# Mutating a minibinder against CGI121

The target was CGI121 from Polyphaga, a subunit of the EKC/KEOPS complex. Its binding site was a largely helical surface with both hydrophobic and charged side chains.

Target sequence: MTYSLELGDNSTIKMKLYRNVKNVAELRQKILNRTLDCCITKPSLIVDPFQVVVAANKAVVAEKLTTKSIYSEILFNLSISKNITQSLQKFGIDDKEREILVVVVERPNDGNDCEVVFRQIDGEEIDVSRLEELANLQEIKKVYKLSDLEFEHLPMLNSVVSRIAGKEFL

The starting minibinder, 73 residues long: MEELDIEELEKYMKEKFKEMYENGATPEEIIEFLEEFFEKAREAFEDDEELFQEWMLKFLNALTKFFEWLKRR

Computed backbone of the complex, before any changes:
């Protein structure tokens, strides 16, 4: 089942979670040479689909992008680092990943179909609720610099999204 | 909705935006504001995840534009 939500610019974000993906190297090359239009990120760093929604919404409503595309901007926004290369390296995938979260932003007037992207994934689609099984909470705590109080006593999603939303002023 | 309604949430948001603008918020104050705001919003919309997400995205859109405006000054 495809996760779907309308963003602030009236585009629609679509997400699918995959495991046992066999063609990650191919997908990565297609993203780099712009023949596949999507964002792919590491499920181990994602606690909830809304984390990605906030990063994507920030990208689509921004007056000017920091990176070269909406999809690299999502990866940048997911990171608390202001260094573009470090952000894309941390949240982007490398050739050894076998679990991926695939993100597409569909604009109202493009006639684009997210299925053009999802069709190309050679792997097993699983429900996005399974993110909680794949998330590495200790690494997320480290990457987002959560305090012990936040980690132990506050909903992790709130602490993470607050950092994404306020990144510019951190 | 049990403890906080939409009008009270909007009022809280406006007051905090005004304080941040007038006083120059620190990074710690920004994080505290957002965490508190998300907690209040989730309480206000606890039975309706779709409405919560819709409202939260509108707030975050406004916040992003506010922060872009601040940087130009």
């Amino acid at each position: 089942m495809t996760y779907s939500l309308e963003l602030g610019d009236n585009s629609t974000i679509k997400m699918k979670l995959y495991r046992n993906v066999k063609n990650v190297a191919e997908l990565r090359q297609k993203i780099l040479n712009r023949t596949l239009d999507c964002c792919i990120t590491k499920p181990s760093l994602i606690v909830d689909p809304f984390q990605v929604v906030v990063a994507a919404n920030k990208a689509v409503v921004a007056e000017k992008l920091t990176t070269k595309s909406i999809y690299s901007e999502i990866l940048f926004n997911l990171s608390i680092s202001k260094n573009i290369t470090q952000s894309l390296q941390k949240f982007g995938i490398d050739d050894k990943e076998r679990e991926i979260l695939v993100v597409v932003v569909e604009r109202p007037n493009d006639g684009n179909d997210c299925e053009v992207v999802f069709r190309q994934i050679d792997g097993e689609e699983i429900d996005v609720s399974r993110l909680e099984e794949l998330a590495n909470l200790q690494e997320i705590k480290k990457v987002y610099k959560l305090s012990d109080l936040e980690f132990e006593h506050l909903p992790m999603l709130n602490s993470v999204v607050s950092r994404i939303a306020g990144k510019e002023f951190l | 909705m049990e403890e906080l309604d939409i009008e009270e949430l909007e009022k809280y948001m406006k007051e905090k935006f005004k304080e941040m603008y007038e006083n120059g918020a620190t990074p710690e104050e920004i994080i505290e504001f957002l965490e508190e705001f998300f907690e209040k919003a989730r309480e206000a919309f606890e039975d309706d995840e779709e409405l919560f997400q819709e409202w939260m995205l509108k707030f975050l859109n406004a916040l992003t534009k506010f922060f872009e405006w601040l940087k130009r000054r």

Binder helix 2 lay against target S159, S162, R163, F169 and L170, while helix 3 ran past target F50, V54, V61 and E63. All structures and outcomes were computed, with designs judged by a score of the predicted interface and not by experiment.

Each round mutated the best binder so far, called the template, and was compared with it.

## Round 1: F38K

Binder F38, in helix 2, rested against target V161 and S162. Substituting lysine greatly reduced predicted binding, and the binder could no longer be placed reliably. A flexible, charged chain was probably a poor replacement for a ring packed against valine.

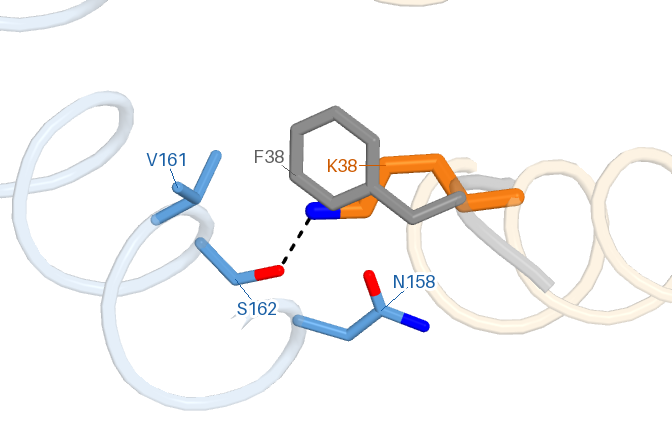
F38K beside target N158, V161 and S162, with the old side chain gray, the new one orange and target residues blue. In every panel, a dashed line is a polar contact in that particular model; the description keeps to bonds found in a majority of the models.

## Round 2: I31L, F38Y and E68N

Binder I31 contacted target S162, R163 and L170, and F38 met target V161 and S162. In helix 3, E68 hydrogen-bonded to the backbone of target E63 despite their like charges. Predicted binding was essentially unchanged, so the template stayed.

L31 kept the same partners, Y38 met target N158 and V161, and N68 only grazed target F169. Binder Q53 gained a hydrogen bond to target Y3. Preserving aliphatic character at 31 and a ring at 38 apparently maintained the packing.

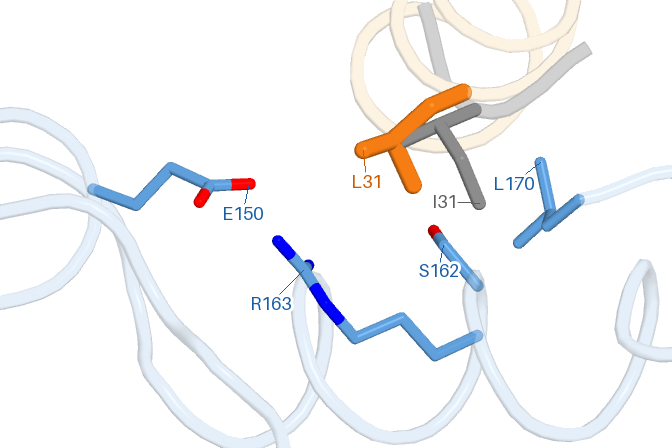
I31L with target E150, S162, R163 and L170.

## Round 3: P27N, F38K and E68D

Lysine at 38 was combined with a shorter acid at 68, facing target E63, and replacement of P27, which lay against target F169 and L170. The variant ranked far lower and had no dependable binding geometry. F38K had done as much alone, so the effects of its companions remained unknown.

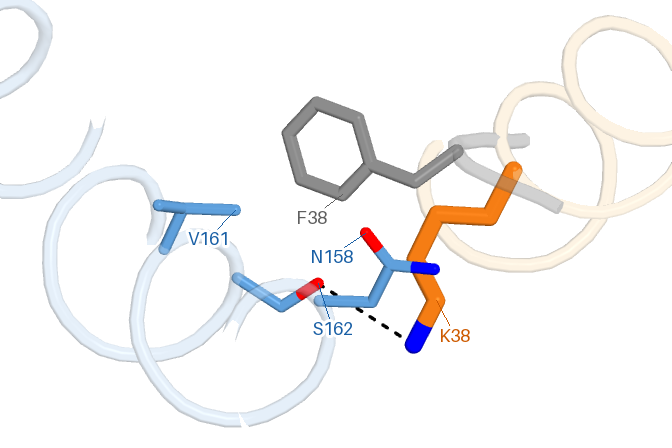
F38K near target N158, V161 and S162.

## Round 4: R42K

Binder R42, in helix 2, just brushed target L157 and N158. With lysine there, the design ranked about level and was not adopted. K42 made no persistent contact, suggesting that those light touches contributed little.

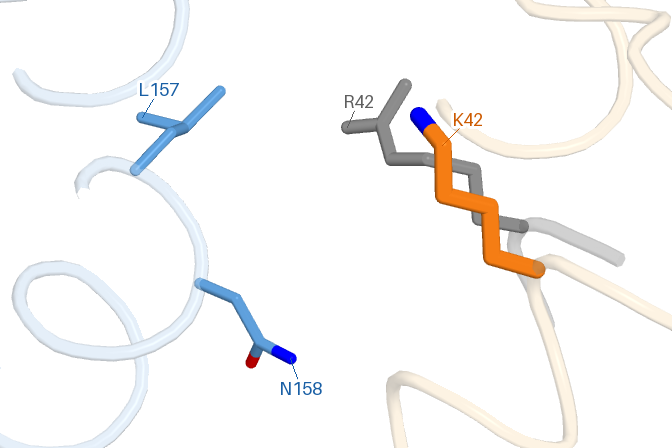
R42K with target L157 and N158.

## Round 5: P27W, E35L, L57W and N61L

Binder P27 touched target F169 and L170, while E35 formed a hydrogen bond to target S159 and a salt bridge with R163. In helix 3, L57 met target F50, V53 and N57, and N61 met target V61.

The combination was computed to be highly unfavorable, and no reliable complex emerged. Crowding by the tryptophans or loss of polar bonds may have been responsible, but no single mutation could be blamed.

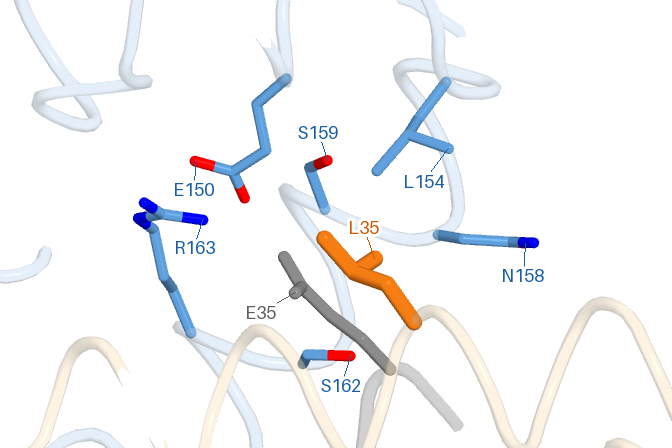
E35L among target E150, L154, N158, S159, S162 and R163.

## Round 6: I30W, L63E and F67I

Binder I30 in helix 2 and F67 in helix 3 both contacted target F169, whereas L63 had no lasting partner. Predicted binding improved, and this variant became the template.

W30 and I67 still met target F169, binder E63 grazed target A165, and binder M56 gained contact with target V161. Moving aromatic bulk from one helix to the other may have fitted the target's ring better, although no mutation was tested alone.

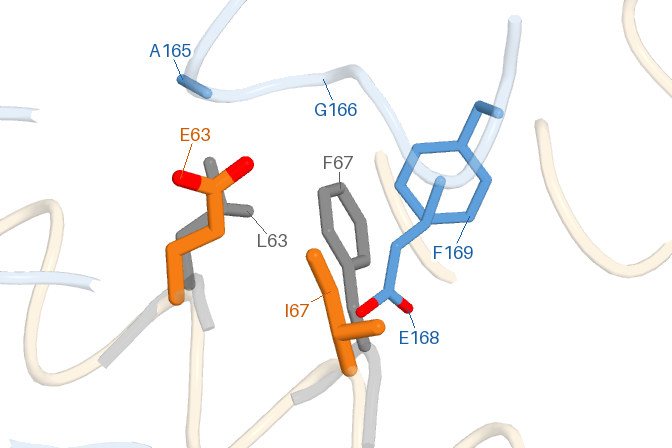
F67I and L63E with target A165, G166, E168 and F169.

## Round 7: P27S, E35Y and F38Y

In this template, P27 touched target L170, E35 bonded to target S159 and R163, and F38 touched target S162. The triple mutant was expected to be a weaker binder.

S27 added a hydrogen bond to the backbone of target F169. Y35 lay against target L154, N158 and S159, and Y38 against target N158 and V161. Because F38Y had been tolerated in round 2, the lost polar bonds at 35 were a plausible cause.

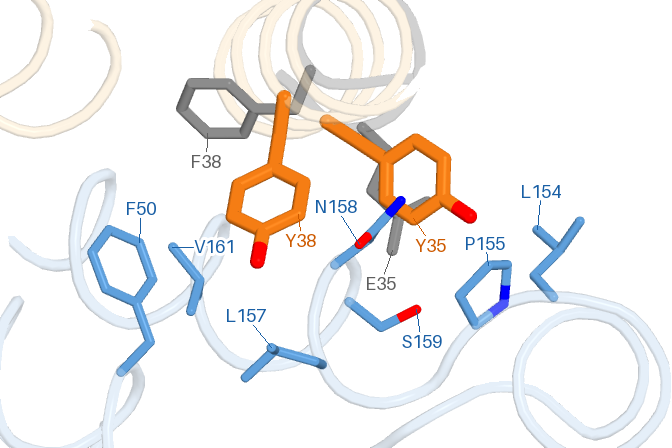
E35Y and F38Y with target F50, L154, P155, L157, N158, S159 and V161.

## Round 8: E35L

Binder E35 sat near the like charge of target E150 while bonding to target S159 and R163. Leucine alone proved inferior by the score. It contacted target E150, S159 and S162, but in this template, relief of repulsion apparently did not repay the lost salt bridge and hydrogen bond.

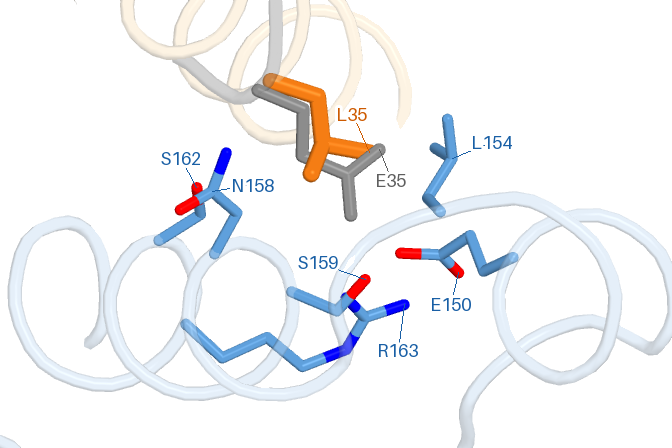
E35L with target E150, L154, N158, S159, S162 and R163.

## Round 9: I31N, E39R, E49Q and K65H

Binder I31 leaned on target R163 and L170, and K65 hydrogen-bonded to the backbone of target V61. E39 skimmed target L154 and N158, and E49 skimmed target L157. Predicted binding was sharply reduced.

The binder shifted on the target. N31 only brushed target L170, Q49 remained peripheral, and R39 and H65 had no stable partners. Losing hydrophobic packing at 31 probably contributed, though the four effects were not separated.

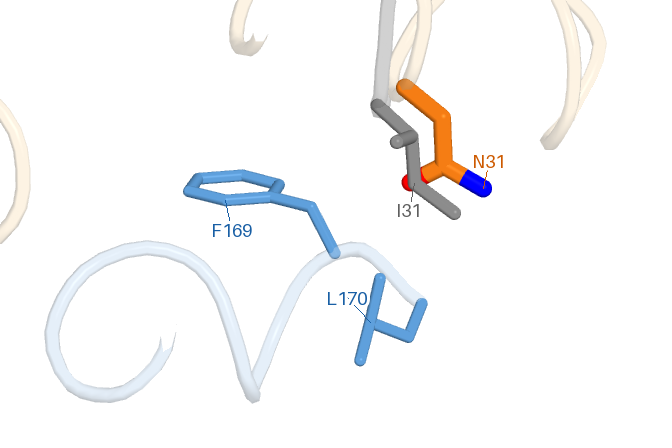
I31N with target F169 and L170, the old binder overlaid on the new pose.

## Round 10: F38G

Glycine removed the binder side chain that rested on target S162. This design ranked far lower. G38 scarcely reached target N158, and binder E49 came near the like charge of target D48. The mutation likely left a cavity and may also have loosened helix 2.

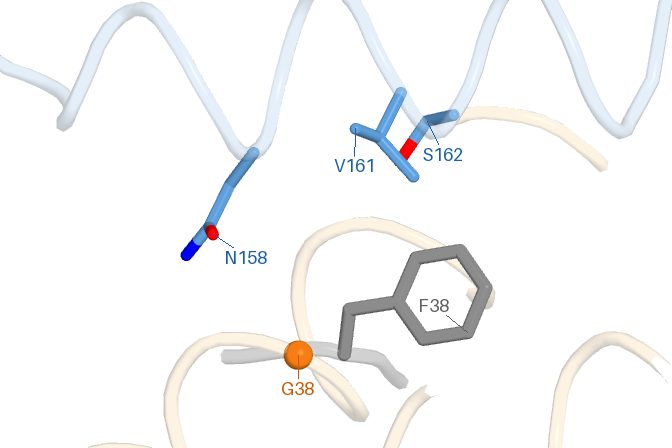
F38G with target N158, V161 and S162.

## Round 11: I31E

An acid replaced binder I31, next to target R163 and L170. The mutation was computed to be strongly unfavorable. E31 formed a salt bridge with target R163, but lost target L170 and approached the negative target E150. Repulsion and lost hydrophobic contact presumably outweighed the ion pair.

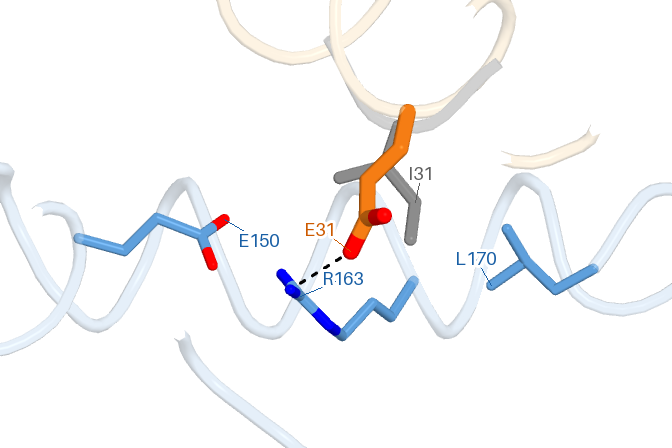
I31E with target E150, R163 and L170.

## Round 12: L60F

Binder L60, in helix 3, contacted target V54. Phenylalanine greatly improved predicted binding and was carried forward.

F60 kept that partner and also reached target V161 and A165, probably filling a hydrophobic space between two target helices. Binder F38 gained target L157, E35 exchanged target S159 for L154 and N158, and binder Y21 lost target F169.

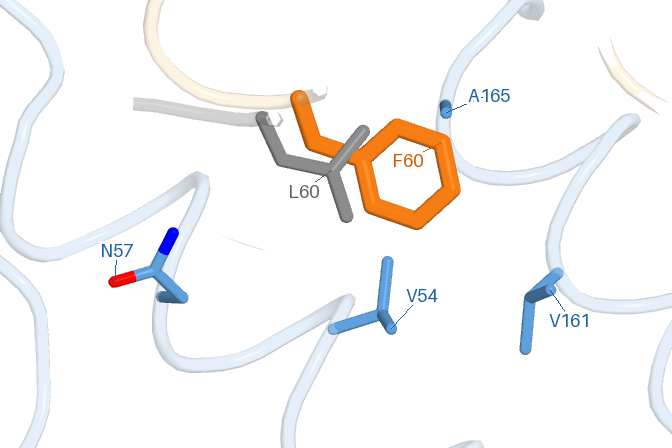
L60F with target V54, N57, V161 and A165.

## Round 13: E39S, L57G, E68R and K71A

Binder E39 now touched target L154 and hydrogen-bonded to target N158, while L57 nestled among target F50, V53, V54 and N57. E68 bonded to the backbone of target E63, and K71 had no consistent partner.

The variant was far inferior by the score and could not be positioned with confidence. Removing the well-packed leucine was a likely cause, though lost hydrogen bonds could also have mattered.

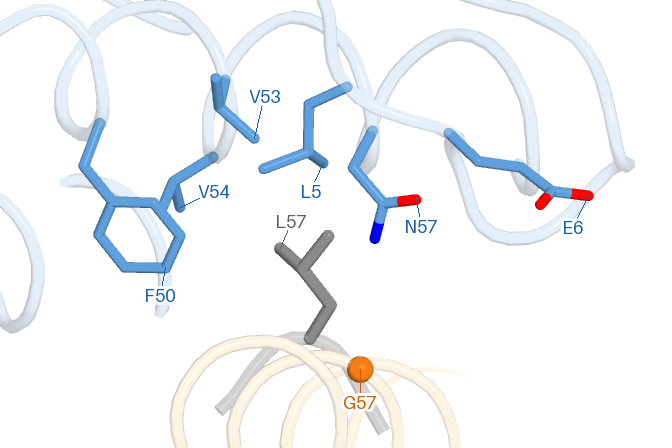
L57G, overlaid on the earlier design's pose, with target L5, E6, F50, V53, V54 and N57.

## Round 14: F38T

Binder F38 now lay against target L157, N158 and V161. The threonine variant was expected to be a much weaker binder. T38 kept target N158 and hydrogen-bonded to target S162, but lost both hydrophobic partners. As with lysine and glycine, the missing ring seemed decisive.

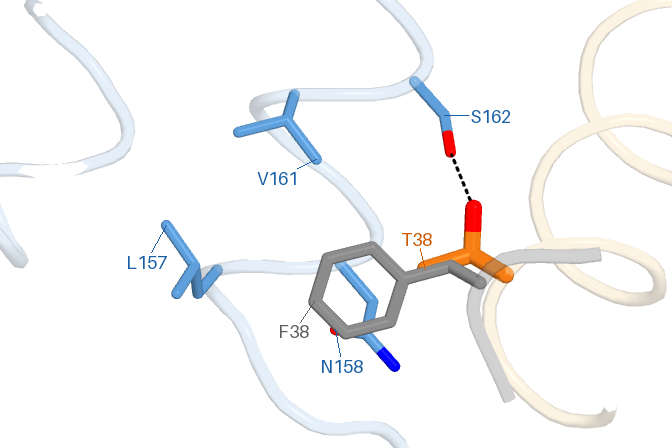
F38T with target L157, N158, V161 and S162.

## Round 15: R42Y

Binder R42 made only glancing contact with target L157. With tyrosine there, the design ranked far lower. Y42 found no lasting partner, while binder E35 lost target L154 and binder T64 gained target V61. These small changes did not explain the result.

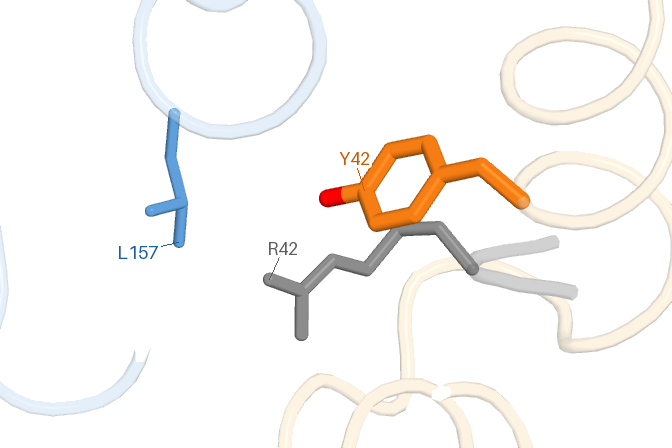
R42Y beside target L157.

## Round 16: I31L, E35L, E63L and T64Q

Binder I31 met target S162, R163 and L170. E35 lay against target E150, L154 and N158 and formed a salt bridge with target R163. Binder E63 touched target F169, and T64 grazed target K58 and V61. The combination was superior by the score and became the template.

L31 retained target R163 and L170. L35 kept its packing partners, shedding both the salt bridge and the repulsion from target E150. The restored L63 met target A165 and F169, and Q64 settled against target K58. E35L had been unfavorable alone, so either its companions compensated or its altered surroundings after L60F suited leucine better.

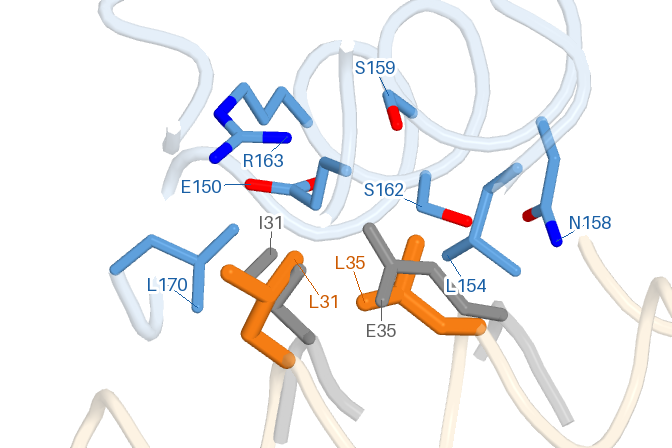
E35L and I31L with target E150, L154, N158, S159, S162, R163 and L170.

## The design with I30W, I31L, E35L, L60F, T64Q and F67I

Round 16 gave the best design overall, which ranked far higher than the start and had a confidently predicted interface.

Final sequence: MEELDIEELEKYMKEKFKEMYENGATPEEWLEFLLEFFEKAREAFEDDEELFQEWMLKFFNALQKFIEWLKRR

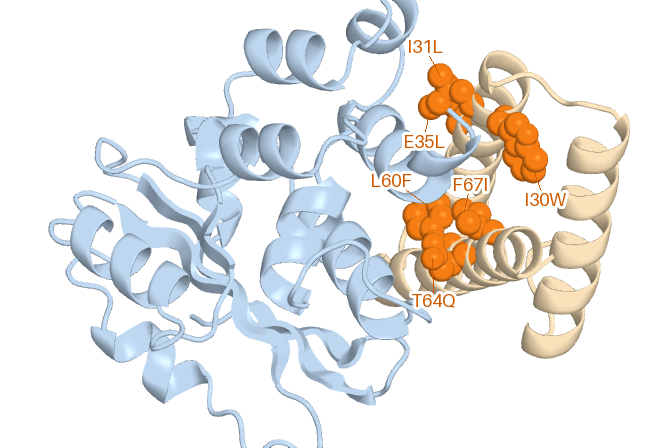
The final complex, with the target pale blue, the binder pale orange and side chains that differ from the start as orange spheres.

## What the target wanted from a binder

The predictions favored a hydrophobic center built from binder positions 38, 57 and 60. Phenylalanine at 60, spanning target V54, V161 and A165, was the only gain traced to a single mutation. Position 38 called for an aromatic ring, and leucine at 57 covered the patch around target F50, although it was only mutated in combinations.

Beside this center, the predictions favored isoleucine or leucine at 31 against target L170, and hydrophobic residues at 30, 63 and 67 around target F169. The choice between glutamate and leucine at 35 depended on context. Polar links completed the modelled interface, joining binder N61 to target N57, and binder E68 and R72 to target E63.

The predictions argued against small or charged residues at 38, polar or acidic residues at 31, and tyrosine at 42. At 31 and 38, a new salt bridge or hydrogen bond did not appear to repay lost hydrophobic packing.